Q: The target is a STAS/SEC14 domain-containing protein from Leptospira.

Target sequence: MSWFKIEGQKVFYANYRGLDGEQMIERLDEIIQIYRLEPEKFYSLIDFTNSFLSEEYISEMMNGEITALRKQKIIKTAVIGLNFAKVAILEVYKVLNGDEKFKLFDTKEEALEWLTSEIKKRTS

Starting nanobody: QVQLVESGGALVQPGGSLRLSCAASGFPSNSGIMSWYRQAPGKEREWVAMIIGLGDKTSYEDSVKGRFTISRDDARNTVYLQMNSLKPEDTAVYYCARITFVDRGNNLYWGQGTQVTVSS

The predicted pose of the binder on its target:
Amino acid sequence: MSWFKIEGQKVFYANYRGLDGEQMIERLDEIIQIYRLEPEKFYSLIDFTNSFLSEEYISEMMNGEITALRKQKIIKTAVIGLNFAKVAILEVYKVLNGDEKFKLFDTKEEALEWLTSEIKKRTS
Amino acid sequence: QVQLVESGGALVQPGGSLRLSCAASGFPSNSGIMSWYRQAPGKEREWVAMIIGLGDKTSYEDSVKGRFTISRDDARNTVYLQMNSLKPEDTAVYYCARITFVDRGNNLYWGQGTQVTVSS
Repeated sequence: MSWFKIEGQKVFYANYRGLDGEQMIERLDEIIQIYRLEPEKFYSLIDFTNSFLSEEYISEMMNGEITALRKQKIIKTAVIGLNFAKVAILEVYKVLNGDEKFKLFDTKEEALEWLTSEIKKRTS
Repeated sequence: QVQLVESGGALVQPGGSLRLSCAASGFPSNSGIMSWYRQAPGKEREWVAMIIGLGDKTSYEDSVKGRFTISRDDARNTVYLQMNSLKPEDTAVYYCARITFVDRGNNLYWGQGTQVTVSS
């Protein structure tokens, strides 16, 4: 996982690619620490490609600290690397949180194009 | 063969109560995410409630909070939706859904649905 910039704006790449259930939890804990320390709001790209969304990960995503941190810190989130089950989980997450900031994409290219468009709207 | 079968749908007066059941068979474990969805005539299917097996954590759509309770009985491999203080806007076909945890392919399963009608 890493920071990058689009049009001068910080974007956090939350990289879960290929992670198993235990690794997913460890990655989430690292992301929580990063979000706690970040003083300003930012954009994010979440990549769930070939990851295992374990029962524990989903419980923490739905009910844990990360949701409050996202409300506080995130401007917009693009999500990639999905299958039908992950889409179903994330659509429930959107309903629970009323989060209009959260959009699902088939490809990284589409997600980055959307983030670029959203950043330009806010900075123009 | 994995299967989800809903039951308990009925006609009930406003203010009444119903308990829906979702019996699961053919699944290798009772872990995973169990959910209830509903679809009113002419509307999209919408999520109602969810229970995550680990720690029995539950979540509810805002319009049913405090009125509906999702629960499960691991011994019977059954998920329940207790619906209290029913309103006409709760009228819908209610579907049970289950997400299992695998590394690939589709792992979302649906039942056939049970009709709930709330009318005077």

A: All structures and binding effects discussed here are predicted by computation, not measured.

Q: Numbering sequentially along each chain, what does the nanobody substitution D103->Y in CDR3 do?

A: Computed binding goes down. D103 only grazes target F52, and the tyrosine variant cannot be placed reliably, so the cause is unclear. The start remains the running best.

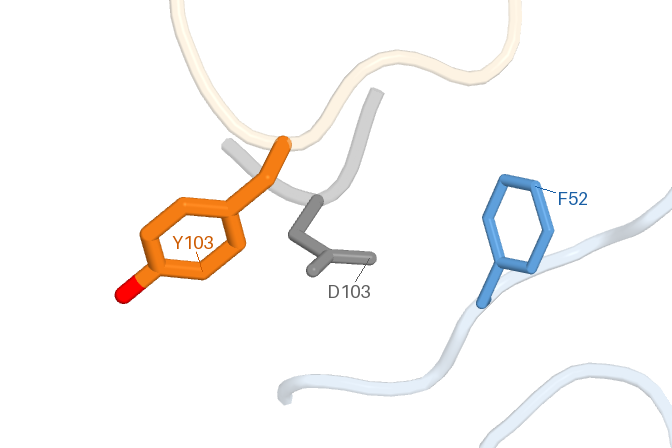
D103->Y laid onto the earlier pose near target F52, with the old side chain gray, the new one orange and target residues blue. Throughout, dashed lines are the polar contacts of just the one model drawn; the text counts only contacts that most of the models share.

Q: And I52->H, in CDR2?

A: The calculation disfavors it. I52 rests against target E55, I58 and S59. Histidine yields no dependable pose; its polar, rigid ring may suit this helical surface poorly.

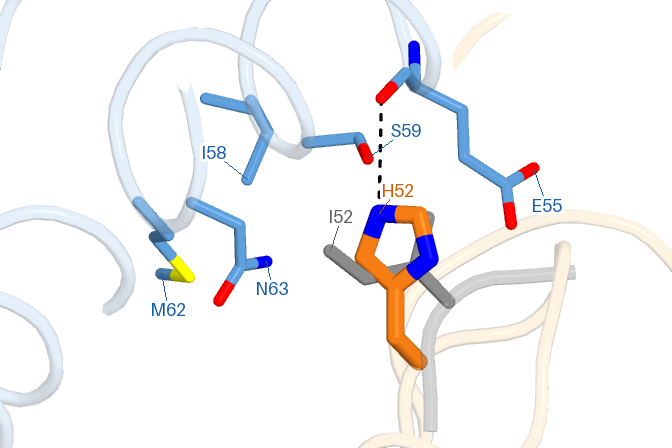
I52->H beside target E55, I58 and S59.

Q: What about N106->V in CDR3?

A: Predicted affinity decreases. N106 has no stable target contact in the starting design, and the variant's placement is uncertain, so contacts don't explain the loss.

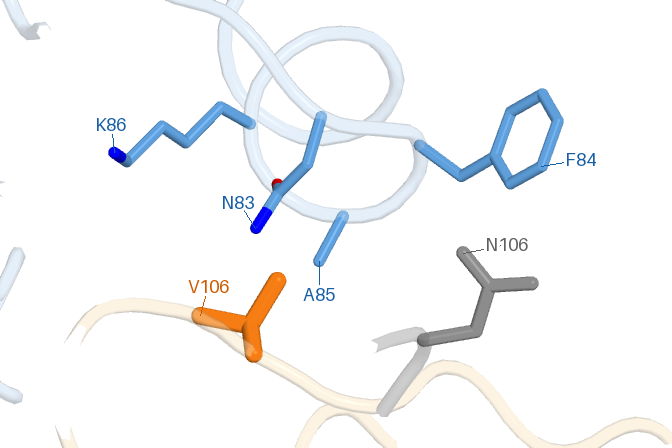
N106->V laid onto the earlier pose, near target N83 through K86.

Q: How does I52->M fare?

A: Computed binding goes up, making this the running best. Methionine meets the same target E55, I58 and S59, while binder N106 gains contact with target F52. A flexible, unbranched hydrophobic chain may fit the helix more comfortably.

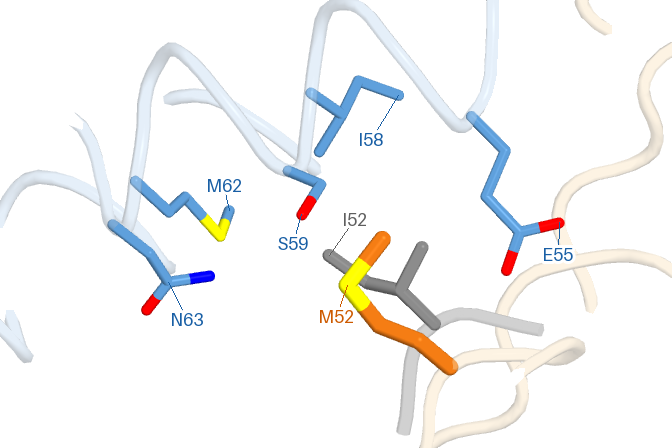
I52->M beside target E55, I58 and S59.

Q: What happens with D103->V and L108->M together in CDR3?

A: Predicted affinity decreases sharply, and the pair is dropped. In the running best, D103 brushes target F52 and L108 lies against target F84 and A85. The variant has no reliable pose, and neither substitution can be blamed alone.

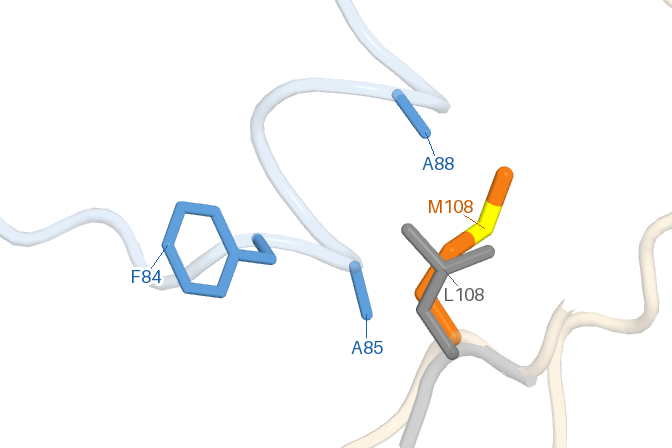
L108->M laid onto the earlier pose, near target F84, A85 and A88.

Q: And G53->P, in CDR2?

A: It is strongly disfavored by the calculation. The glycine backbone hydrogen-bonds to target E55, whereas the variant finds no convincing pose. Proline lacks an amide hydrogen and restricts the backbone, so it may distort the loop.

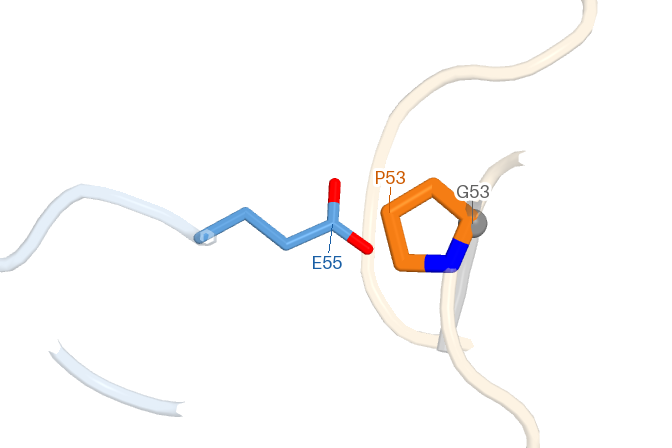
G53->P beside target E55.

Q: What about pairing F101->Y with N106->V in CDR3?

A: By the model, this variant is much less likely to bind. F101 lies across target F52 through E55 and I58. N106 now touches target F52 and L53, hydrogen-bonding to the L53 backbone. Both substitutions could disturb this shared patch, but the variant's pose is uncertain and their effects can't be separated.

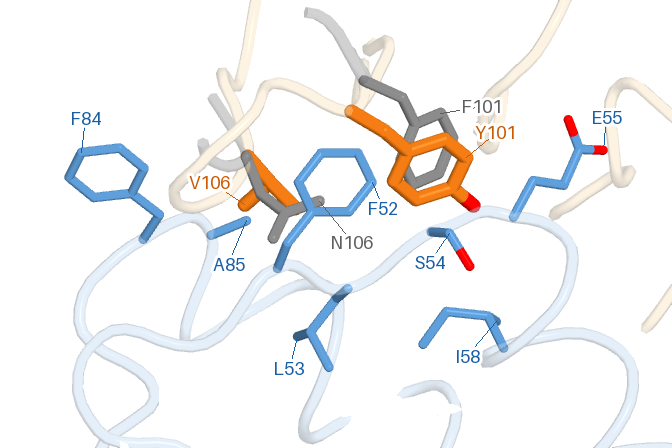
F101->Y and N106->V with target F52 through E55, I58, F84 and A85.

Q: And N106->R alone?

A: Computed binding goes down steeply, with no trustworthy pose. Long, charged arginine probably fits badly where compact asparagine reaches the backbone of target L53.

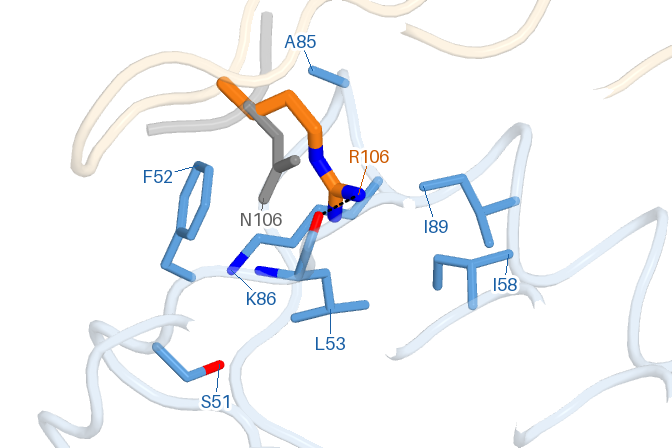
N106->R with target residues including F52, L53 and K86.

Q: What does R104->G do in the same loop?

A: Predicted affinity increases, and G104 joins M52 in the running best. Arginine leans on target D20, while glycine only skims target F52. Those contacts don't explain the gain; perhaps glycine lets the loop relax.

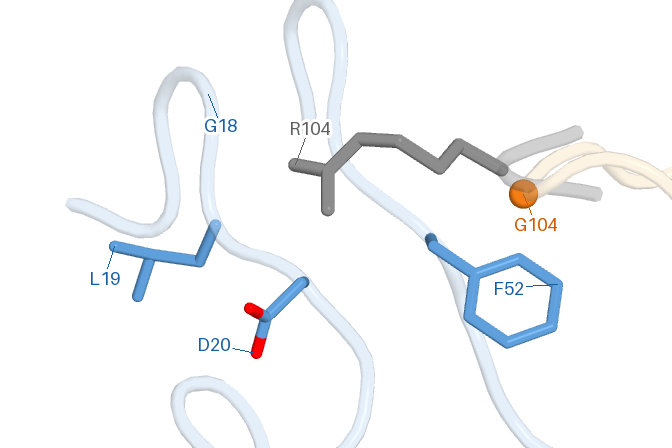
R104->G near target G18, L19, D20 and F52.

Q: How about I99->D, also in CDR3?

A: The calculation disfavors it heavily. I99 makes a hydrophobic contact with target I89. The aspartate variant can't be positioned with confidence, plausibly because burying a charge there is costly.

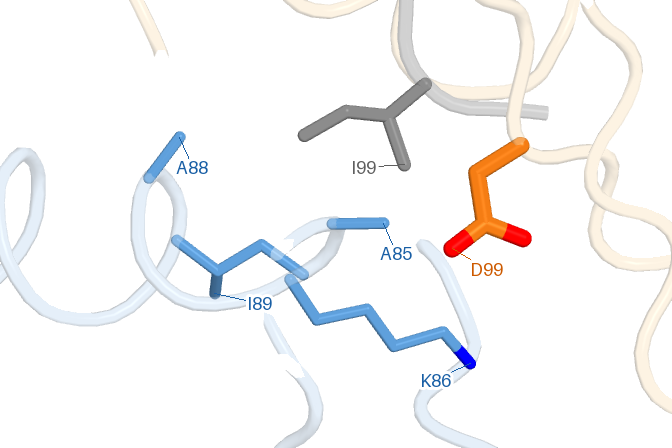
I99->D near target A85, K86, A88 and I89.

Q: What if L54->I in CDR2 comes with F101->Y?

A: Predicted affinity decreases greatly. Binder position 54 keeps its backbone hydrogen bond to target E55 but loses target E56. Y101 retains phenylalanine's partners except target L53, and binder N106 comes off target F52. Both variants containing Y101 fare badly, suggesting the hydroxyl is unwelcome, though neither isolates it.

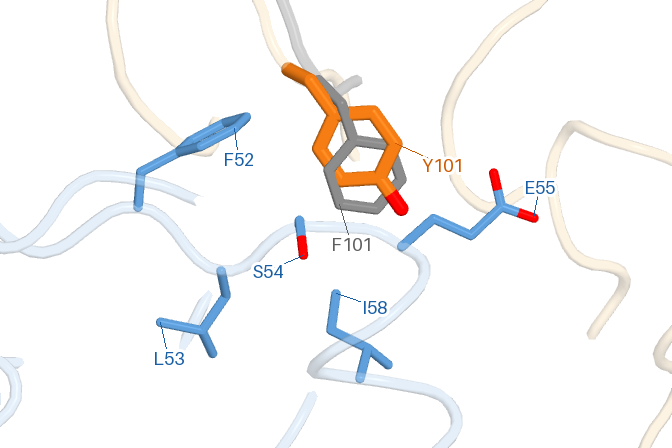
F101->Y against target F52 through E55 and I58.

Q: And G53->E?

A: Computed binding goes down. The backbone hydrogen bond to target E55 survives, but the new carboxylate sits near that residue's negative charge, so repulsion is a likely cause.

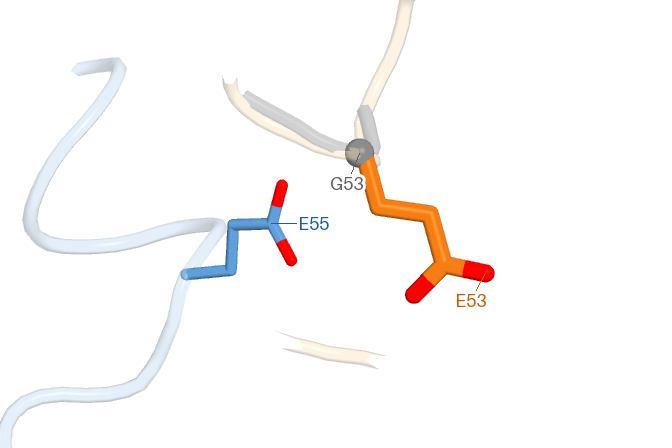
G53->E beside target E55.

Q: What about G53->V with S59->Y, both in CDR2?

A: The pair is favored by the calculation and enters the running best. Binder S59 touches only target L96; tyrosine keeps that contact, reaches target M62 and hydrogen-bonds to target N63. Meanwhile, V53 loses the backbone bond to target E55, and binder M52 and L54 slip off target E55 and E56, respectively. Tyrosine's reach plausibly outweighs those losses, but neither substitution is tested alone.

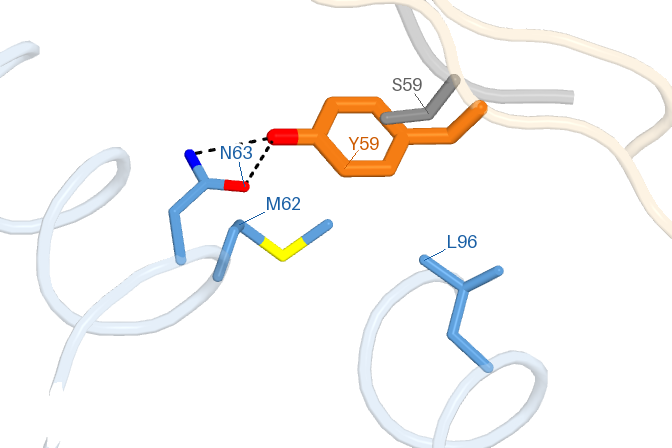
S59->Y with target M62, N63 and L96.

Q: How does N106->W fare?

A: By the model, it is far less likely to bind. Tryptophan keeps asparagine's contacts, including the hydrogen bond, and adds target S54. Binder I33 and L54 also pick up target I89 and E56, respectively. However, binder F101 loses target L53, S54 and E55, suggesting that the bulky indole crowds out an important neighbor.

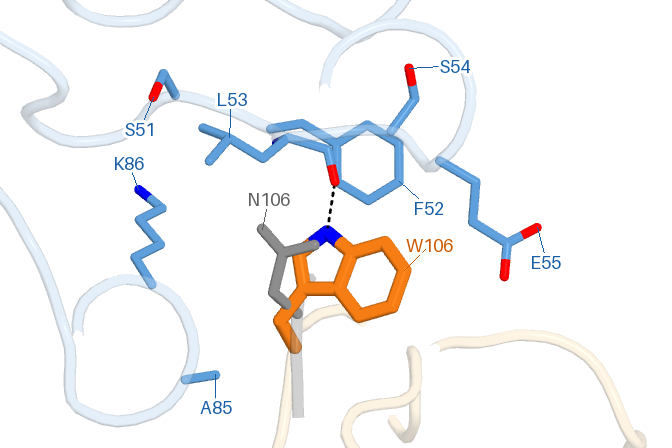
N106->W near target S51 through E55, A85 and K86.

Q: And L108->R?

A: Predicted affinity decreases markedly. Leucine covers target F84 and A85, whereas arginine meets target A88 instead. Binder M52 and V53 regain contact with target E55, but N106 no longer rests against target L53. A charged side chain seems ill suited to leucine's nonpolar patch.

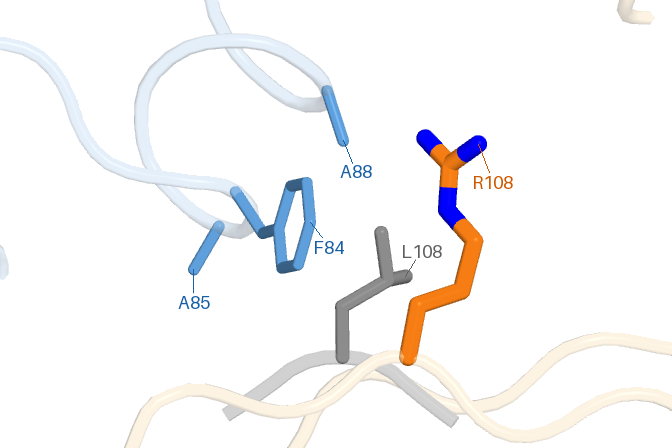
L108->R near target F84, A85 and A88.

Q: What does G105->E in CDR3 do?

A: Computed binding goes up, giving a new running best. Like glycine, glutamate hardly reaches target F52. Elsewhere, binder L54 recovers target E56, and N106 gains a backbone hydrogen bond to target N83. The benefit may be indirect, through loop shape.

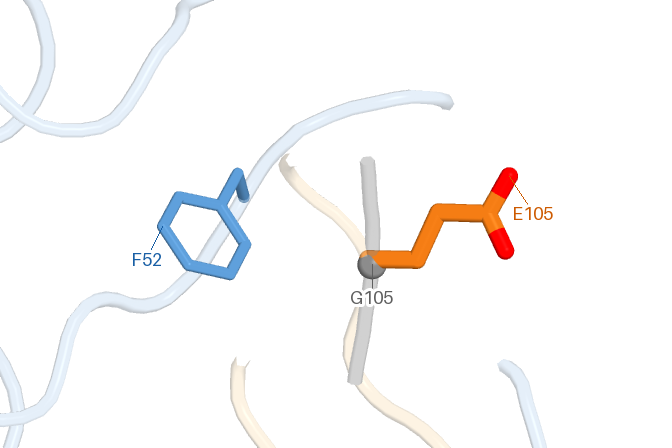
G105->E near target F52.

Q: Which design is best overall?

A: The one carrying I52->M, G53->V, S59->Y, R104->G and G105->E. Its predicted affinity is far above the start's, and its interface is modelled with confidence.

Final sequence: QVQLVESGGALVQPGGSLRLSCAASGFPSNSGIMSWYRQAPGKEREWVAMIMVLGDKTYYEDSVKGRFTISRDDARNTVYLQMNSLKPEDTAVYYCARITFVDGENNLYWGQGTQVTVSS

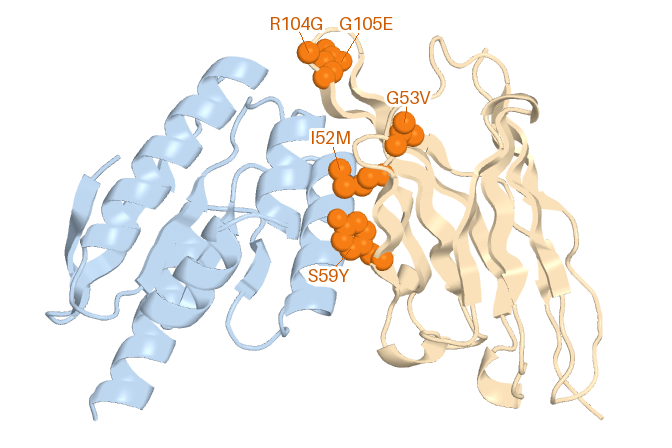
The whole final complex, with the target pale blue, the binder pale orange and side chains that differ from the start as orange spheres.

Q: What does this target want from a binder?

A: The predictions favor hydrophobic coverage of its helices, supported by a few hydrogen bonds. In CDR2, that means flexible M52 against target I58 and S59, L54 against target E55 and E56, and probably tyrosine at 59, spanning target M62, N63 and L96. In CDR3, they favor aromatic F101 and compact, polar N106 at target F52 and L53, with aliphatic I99 on target I89 and L108 on target F84, A85 and A88.

Binder W47 and M50 cover the area around target V92, I33 meets target I58, and the G32 backbone bonds to target E55, though no variant tests these positions. Binder positions 104 and 105 offer predicted gains with little direct contact.

The calculations disfavor aspartate at binder position 99, arginine at 108, histidine at 52, proline or glutamate at 53, tyrosine at 103 and possibly 101, and branched or bulky replacements for N106.